# Antibody Fv against a RAMA domain: interface notes

Target, RAMA domain-containing protein from Bradyrhizobium: MSNSITFNVTDPVLAMQVAELIARYEGKSTAPKAEQQPTEGNKPLVGITNGRRVEIPHGEQLWHNYLGTDLHATVENGMIRFEDKIYDSPSKAALVAGLTVNKSCNTPNGYKWWNVKRDGKWIPIEKLAE

Starting design, an antibody Fv with heavy chain (HC) and light chain (LC): VH: EVKLEESGGGLVQPGGSMKLSCAASGFSIKNKLMDWVRQSPEKGLEWVAEIIQKKGKPAIHYAESVKGRFTVSRDDSKSSVYLQMNSLRAEDTGIYYCSGLMFFYWGQGTLVTVSA VL: QVVLTQSPGIMSASPGEKVTITCSASSSVNNFYWFQQKPGTSPKLWIYSTSFLASGVPARFRGSGSGTSYSLTISRMEAEDAATYYCQQLSKDYITFGGGTKLEIK

Co-folded model of the target and the binder:
Amino acid sequence: MSNSITFNVTDPVLAMQVAELIARYEGKSTAPKAEQQPTEGNKPLVGITNGRRVEIPHGEQLWHNYLGTDLHATVENGMIRFEDKIYDSPSKAALVAGLTVNKSCNTPNGYKWWNVKRDGKWIPIEKLAE
Amino acid sequence: EVKLEESGGGLVQPGGSMKLSCAASGFSIKNKLMDWVRQSPEKGLEWVAEIIQKKGKPAIHYAESVKGRFTVSRDDSKSSVYLQMNSLRAEDTGIYYCSGLMFFYWGQGTLVTVSA
Amino acid sequence: QVVLTQSPGIMSASPGEKVTITCSASSSVNNFYWFQQKPGTSPKLWIYSTSFLASGVPARFRGSGSGTSYSLTISRMEAEDAATYYCQQLSKDYITFGGGTKLEIK
């Protein structure tokens, strides 16, 4: 367990902000310029489905209509936020979301269950497989 | 932040009535399962009732110990769930929790005491 | 209606010990949850759908089981794990809880 006074030094976004503040007051830069892209501190969701790699950028919206109810989630730093909790796989997030509507929901395939918007259409995230 | 807040508990005589409310914030309860659970030292945790609103029609289930005496309802526009309790008995005494998103979230509970 | 029997009702464990709490169902169940509760607080979902840890639950916890036999295991007891644990089954028309297991630290 880390010391609470450090407040998540392992968070890549916070660590970058702290390093930039320190460098400003000390008159030096600690971060390579090419690696300071706006989205670099927030990991995409990466998975393997049917032997193929799927990657979904941080911040992407996920959607599924389950039994007439629209369920939404967001990709956050390599994981999936549903409501105020984070899940480390599309299938876990799908199971939790489905359980809010149907208590008999079991083990959905999250790569088929969640949709992402591309070219104005919602398509299953597995369709992004390379 | 997801929050559930129960209210309406208190002291009531046997045979009396009481209505509990549960206000939800930080999420939509529309078309989602909501439950009432109670707790006493003698019986521990005891599920009371469940409601889901589908296409404007509620699906409702009750524990056998409360059927005919308790009525659960909801108002999705107010993000609220209610438990009307009639013909109260001493054994209904306990802390009543509202639970949502299939028990992923719980309120703080409201104490109901049924005593002469 | 499915009856859940938790065992033991009360137990103590030293730091670092392996802890196993069991829950037996009177018939096969659809879905199975575990809750942790500390005095003066609401129950917290600890394990859902038999084996998935709820958000924030330490990796030392494990849920397992099938049919009528389910367990919660702590690989190495820590002081913060002292609490009461409830099992729960979720059937189509009804939900029941076990009687609880109070886990104390030695």

Every structure and every binding effect in these notes is computed; nothing has been measured. Residues are numbered sequentially along each chain as shown, not by an antibody scheme.

The site on the target combines three surfaces. A helix offers K92, L95, V96, L99, T100 and V101, which are mostly greasy apart from K92. Neighboring strands supply T69, L71, M79, F82, K85, I86 and Y87. Loops add L67, G68, the acidic pair E83 and D84, and the stretch N102, K103 and S104. The binder therefore meets a hydrophobic strip with charged residues close by. In the starting design, HC K32 forms a salt bridge with target E83, and HC E50 forms one with target K103.

## Light-chain side: framework, CDR-L1 and CDR-L3

The first variant is LC Y48W/S55G, one edit in the framework and one in CDR-L2. It is predicted to destabilize the complex, so the parent sequence stays as it was. In the parent, LC Y48 packs against target L95 and V96, and LC S55 against target K85. Neither new side chain is placed confidently. Tryptophan is still aromatic but larger, and glycine has no side chain to offer K85; the pair cannot be separated.

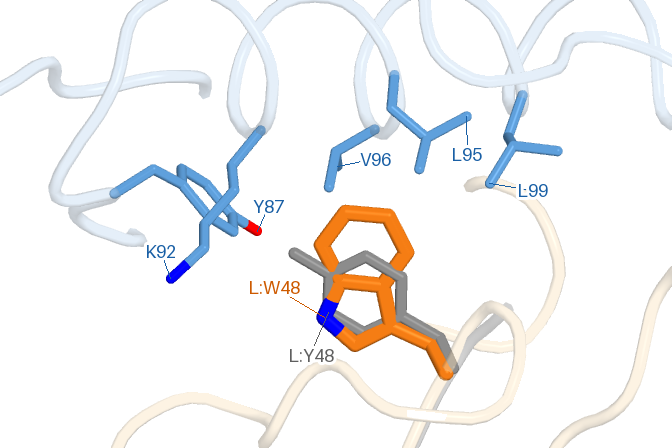
LC Y48W laid onto the earlier design's pose, with the old side chain in gray, the new one in orange and target residues including L95 and V96 in blue. Here and below, any dashes link polar atoms that lie close in one sampled model; the text goes by what most predictions agree on, which may be fewer bonds.

Next comes HC F104W with LC Y48M/S55N, which adds an edit in CDR-H3. This variant is predicted to be damaging, and the parent sequence is kept. HC F104 and LC Y48 both contact target V96 in the parent, while LC S55 touches K85. The model gives no dependable position for any of the three replacements. Methionine is greasy but not aromatic, which may matter at LC 48, though any of the edits could be responsible.

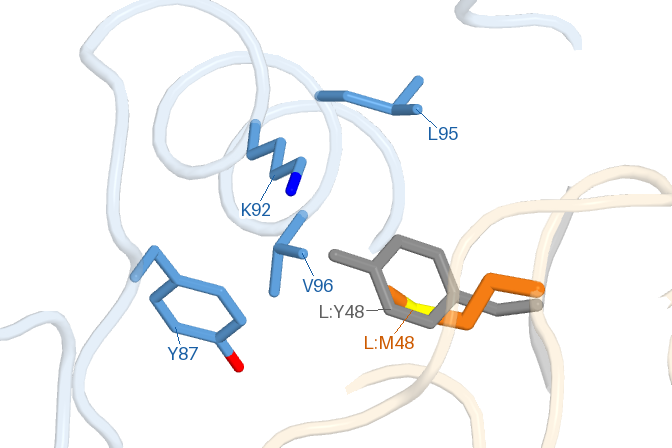
LC Y48M laid onto the earlier design's pose, beside target Y87, K92, L95 and V96.

LC N31R is a single edit in CDR-L1. The complex is predicted to be destabilized, and the edit is not carried forward. LC N31 makes only light contact with target L99, K103 and C105, and the arginine's own placement is uncertain. A likely reason is charge: the edit brings a positive side chain near the positive K103.

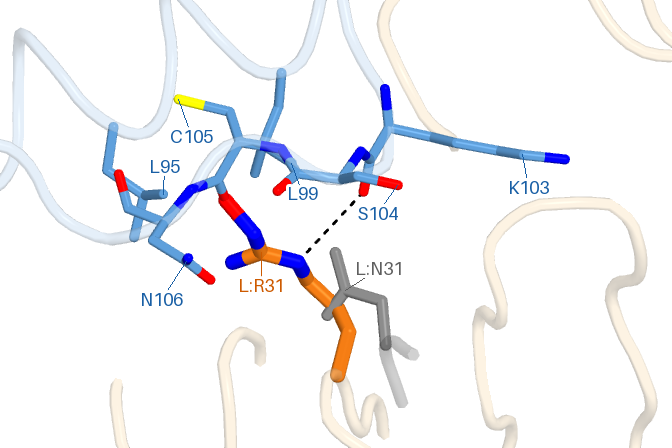
LC N31R near target L99, K103 and C105.

LC D93Q, in CDR-L3, is also tested alone. It is predicted to be damaging, and the parent sequence remains in place. LC D93 sits at the edge of the interface, in slight contact with target K103, and the glutamine is not confidently positioned. The edit removes a negative charge near a lysine, which may account for the loss.

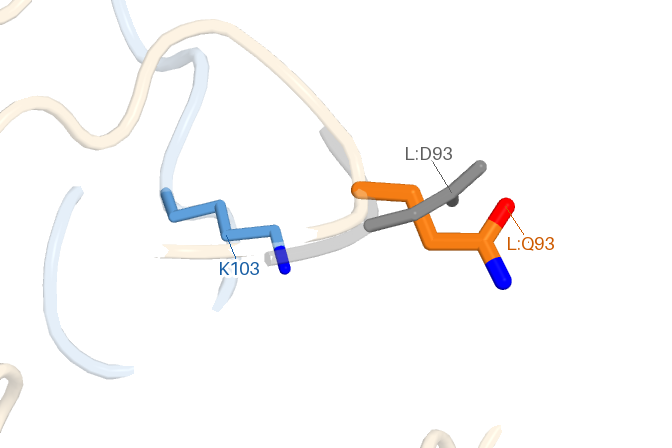
LC D93Q beside target K103.

## The acidic loop and the hydrophobic strip

The next variant combines HC Y105R in CDR-H3 with LC Y33L in CDR-L1 and LC F52Y in CDR-L2. Together the edits are predicted to be advantageous, and all three enter the parent sequence. HC Y105 had hydrogen-bonded to target D84 and packed on D84 and K85; HC R105 instead forms salt bridges with E83 and D84. LC Y33 had only grazed L99, and LC L33 makes no steady contact. LC Y52 keeps the packing of F52 on K92 and L95. Opposite charge at HC 105 is a plausible contributor, but the whole pose shifts and the three edits are not tested apart.

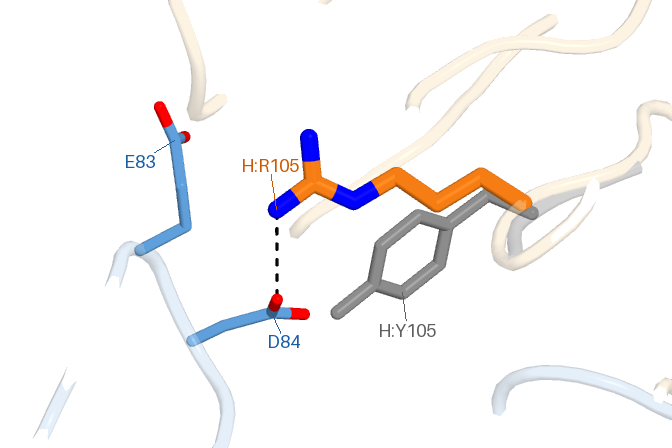
HC Y105R with target E83 and D84, the old binder laid onto the new pose.

LC Y48D/L90P changes the framework tyrosine and a CDR-L3 leucine. This pair is predicted to be severely damaging, and the parent sequence is unchanged. LC Y48 packs on target L95 and V96, and LC L90 on K103; neither replacement has a trustworthy placement. An acidic side chain suits a greasy surface poorly, and proline can disturb a loop's backbone, so either edit could contribute.

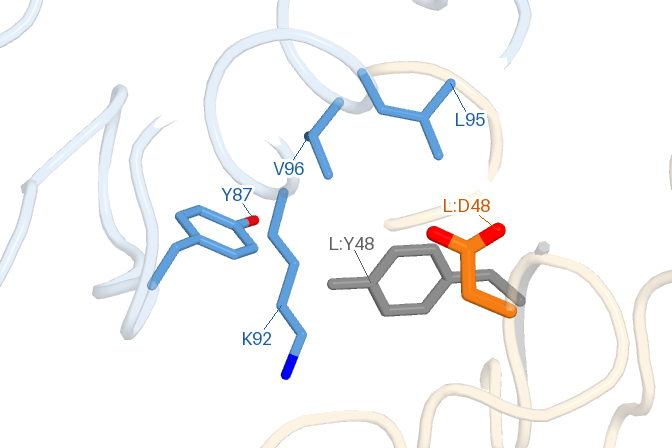
LC Y48D laid onto the earlier design's pose, near target L95 and V96.

## The heavy-chain loops

HC K54R is a conservative edit in CDR-H2. It is predicted to be tolerated, with no clear change, and the parent sequence keeps its lysine. HC K54 has no lasting contact with the target. HC R54 packs on target L67, and its side chain hydrogen-bonds to the backbone of V101. The contacts do not explain why these additions bring no predicted gain.

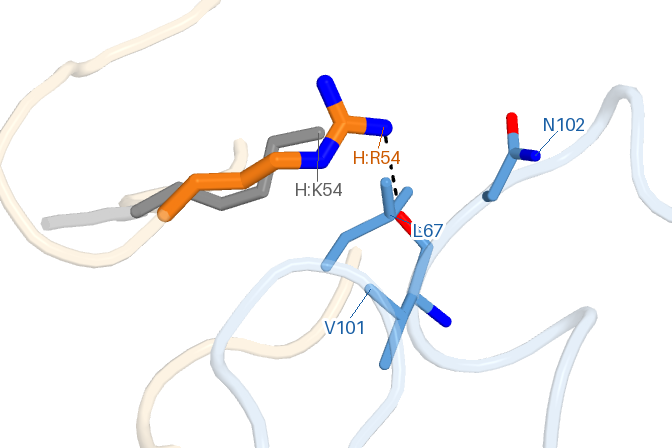
HC K54R near target L67, V101 and N102.

HC L33V/L101Q with LC S49T touches CDR-H1, CDR-H3 and CDR-L2. The variant is predicted to destabilize the complex, and none of its edits is kept. HC V33 retains the backbone-to-backbone hydrogen bond with target T100 and the packing on T100 and V101, but loses N102 and K103. HC Q101 still packs on T100 and gains a hydrogen bond to E83. LC T49 packs on L95, which LC S49 only brushed, while LC I95 loses K103. The shorter valine reaches less of the target, which may be part of the cost; the edits remain tangled.

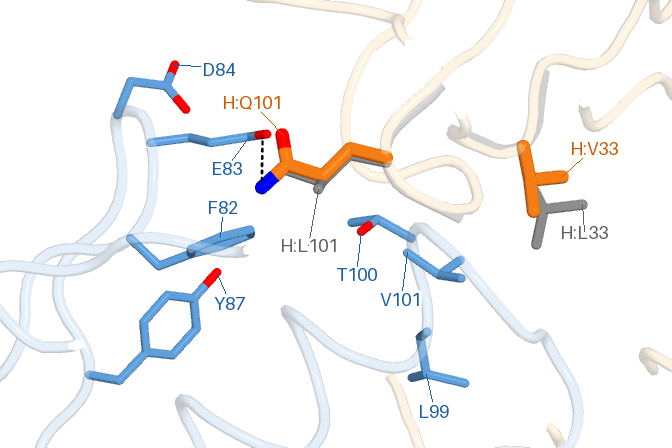
HC L33V and HC L101Q near target E83, T100 and V101.

HC L101F is then paired with LC Y52Q. The pair is predicted to be damaging, so both parent residues stay. HC F101 keeps the packing on target T100 and adds E83. LC Q52, by contrast, hardly contacts K92 and loses L95, where LC Y52 had packed on both. Loss of the aromatic ring at LC 52 is the likelier reason, though the edits are not tested separately.

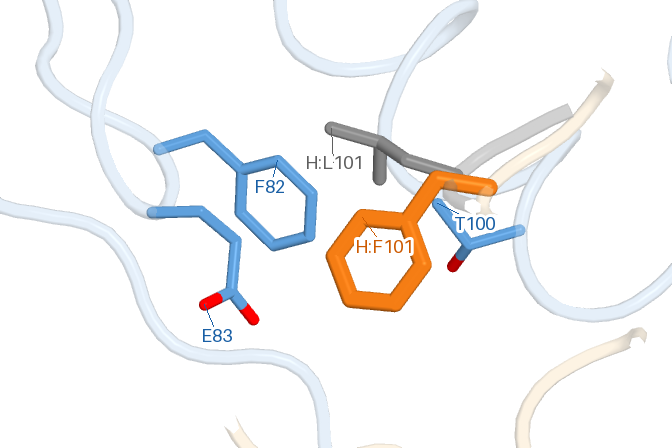
HC L101F beside target F82, E83 and T100.

HC M102G/R105Y is combined with LC N31Q. Overall the variant is predicted to be neutral, and the parent sequence is retained. HC G102 gives up the packing of HC M102 on target L99 and K103, leaving light contacts with L99 and T100. HC Y105 trades the salt bridges to E83 and D84 for a hydrogen bond to D84 and packing on D84 and K85. The side chain of LC N31 had bonded to the backbone of K103; that of LC Q31 bonds to the backbone of C105. HC N31 also gains a hydrogen bond from its backbone to T69. Gains and losses may offset one another here.

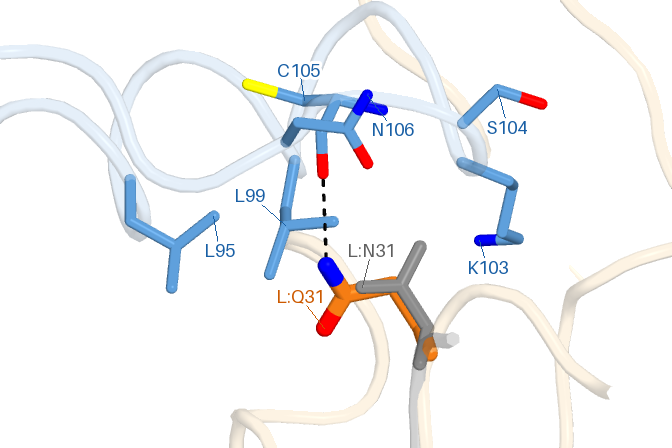
LC N31Q near target K103 and C105.

HC M102A tests a smaller side chain at the same CDR-H3 position, by itself. It is predicted to stabilize the complex, and alanine joins the parent sequence. HC A102 still packs on target L99 but no longer on K103, while the backbone of HC N31 hydrogen-bonds to T69. That added bond may help, but the contacts do not fully explain the gain.

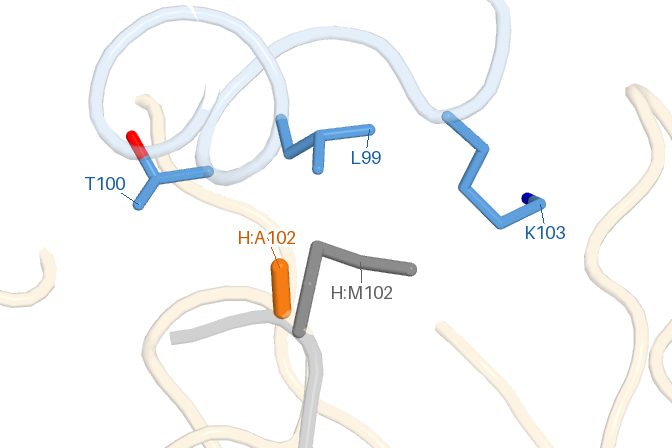
HC M102A beside target L99, T100 and K103.

HC N31H/I52Y/R105Y changes all three heavy-chain CDRs. The combination is predicted to be strongly destabilizing, and the parent sequence stands. HC H31 still packs on target T69 but loses the backbone hydrogen bond. HC Y52 makes no lasting contact, whereas HC I52 packed on V101. HC Y105 replaces a salt bridge to D84 with a hydrogen bond and packing on D84 and K85, and HC L33 gains K103. The larger, more polar tyrosine at HC 52 may fit V101 poorly, but no single edit can be blamed.

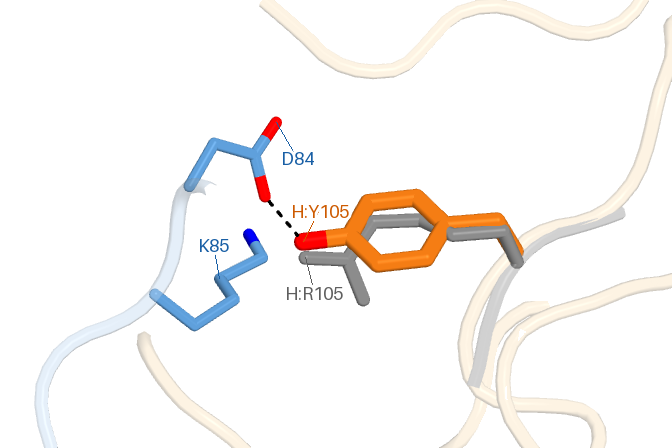
HC R105Y with target D84 and K85.

HC I52V/R105K with LC Y52W follows. It is predicted to be tolerated, about level with the parent sequence, which does not change. HC V52 only skims target V101, and HC K105 has slight contact with D84 in place of a salt bridge. LC W52 packs on K92, L95 and T107, where LC Y52 held K92 alone. HC L33 gains K103 and HC F104 gains Y87, but HC N31 loses its bond to T69. Wider aromatic packing may compensate for weaker heavy-chain contacts.

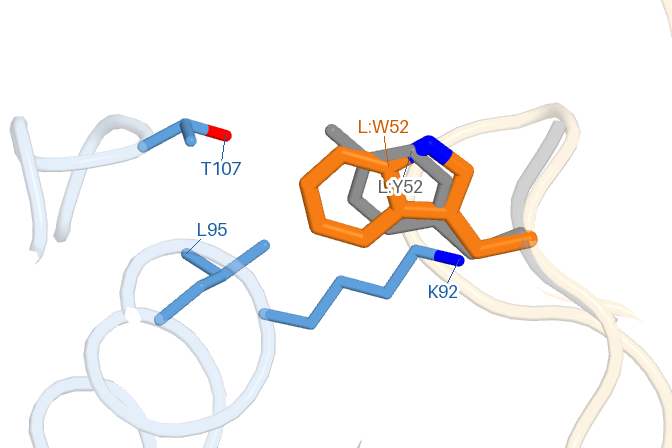
LC Y52W with target K92, L95 and T107.

## Light-chain tyrosines and the tip of CDR-H3

LC Y48Q isolates the framework position. It is predicted to be damaging, and the tyrosine remains. LC Y48 packs on target Y87 and V96; LC Q48 makes only marginal contact with V96 and L99, even as HC F104 gains K85. A polar, non-aromatic side chain probably covers this greasy patch less well.

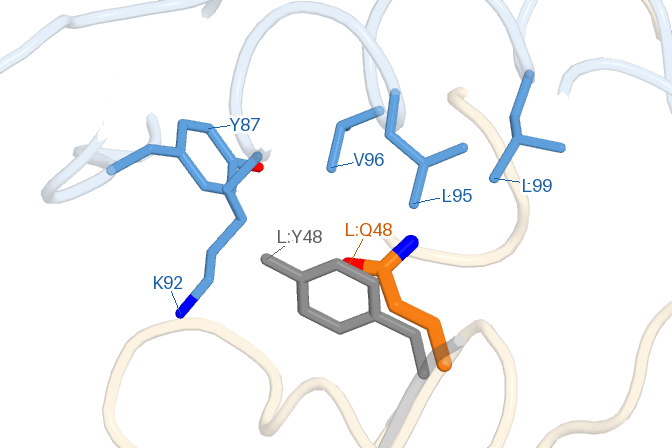
LC Y48Q near target Y87, V96 and L99.

LC N31Y/S55Y places tyrosines in CDR-L1 and CDR-L2. The pair is predicted to be advantageous, and both edits are carried forward. LC Y31 gives up the side-chain bond to the K103 backbone but packs on target L95 and L99. LC Y55 packs on M79 and I86, where LC S55 had slight contact with K85. HC L101 gains F82 and K85, and HC F104 gains K85, while the HC N31 bond to T69 is lost. New aromatic cover over greasy residues is a reasonable explanation, shared between the two edits.

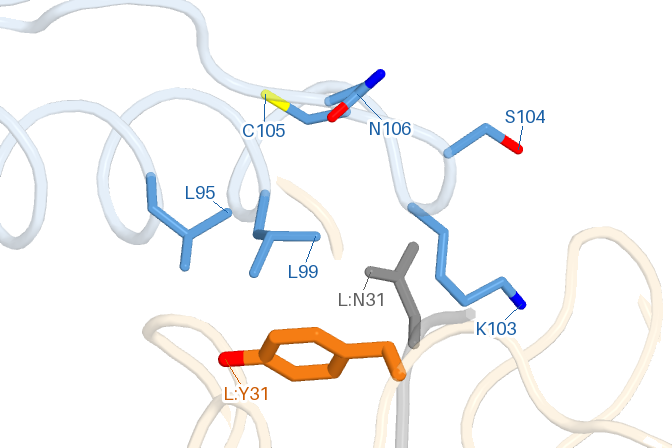
LC N31Y with target L95, L99 and K103.

HC L101A trims a CDR-H3 leucine, with no other edit. It is predicted to destabilize the complex, and the leucine stays. HC L101 packs on target F82, E83 and K85; HC A101 has only faint contact with E83 and T100. The smaller side chain probably buries too little surface.

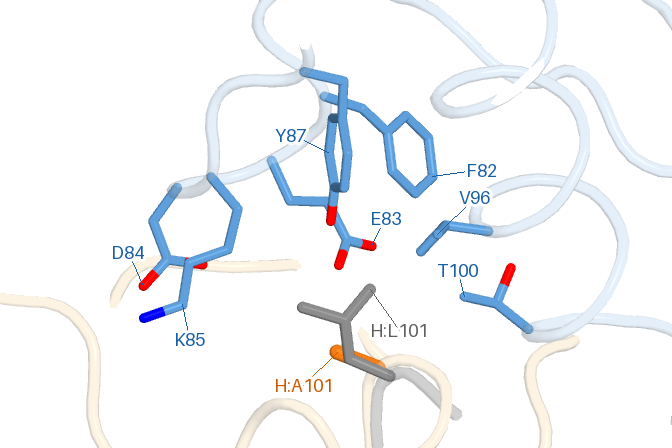
HC L101A beside target F82, E83, K85 and T100.

## The assembled interface

The best design overall is the parent sequence carrying HC M102A/Y105R and LC N31Y/Y33L/F52Y/S55Y. It is predicted to bind far better than the starting design.

Best design, HC and LC: VH: EVKLEESGGGLVQPGGSMKLSCAASGFSIKNKLMDWVRQSPEKGLEWVAEIIQKKGKPAIHYAESVKGRFTVSRDDSKSSVYLQMNSLRAEDTGIYYCSGLAFFRWGQGTLVTVSA VL: QVVLTQSPGIMSASPGEKVTITCSASSSVNYFLWFQQKPGTSPKLWIYSTSYLAYGVPARFRGSGSGTSYSLTISRMEAEDAATYYCQQLSKDYITFGGGTKLEIK

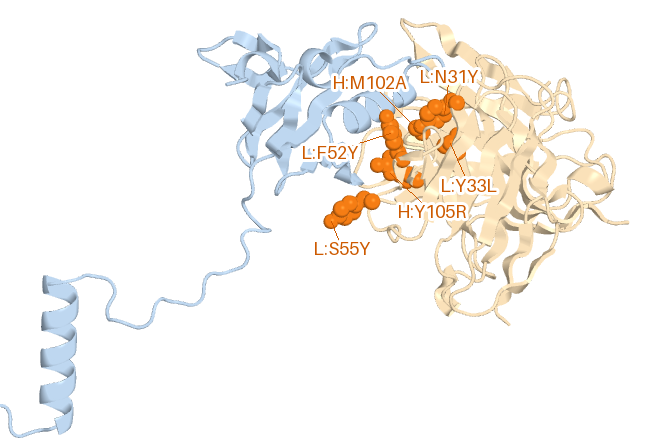
The whole complex, target pale blue and binder pale orange, with side chains that differ from the start as orange spheres.

## What this target wants from a binder

The predictions favor a broad aromatic and greasy surface from the light chain, framed by well-placed charges. LC 48 is the clearest case: tyrosine packs on target Y87 and V96, and glutamine alone is predicted to be damaging. Tryptophan, methionine and aspartate also fare badly there, though always alongside other edits. Tyrosines at LC 31 and LC 55 are favored as a pair, covering L95, L99, M79 and I86. At LC 31, arginine is best avoided near K103. LC 52 appears to suit an aromatic side chain over K92, with tryptophan tolerated in combination and glutamine part of a damaging pair.

On the heavy chain, HC 101 favors leucine: alanine alone is predicted to cost binding, and glutamine and phenylalanine each appear in worse combinations. HC 102 favors small alanine over methionine. HC I52 is best kept greasy to meet V101, with the caution that its replacements were never tested alone.

Charge should match the surface. HC K32 faces E83, HC E50 faces K103, and the light contact of LC D93 with K103 also seems worth keeping. HC R105 pairs with E83 and D84, but its separate value is unsettled, since tyrosine and lysine there both occur in variants predicted to be neutral. Finally, an added contact is not a gain in itself: HC K54R makes new ones with no predicted benefit.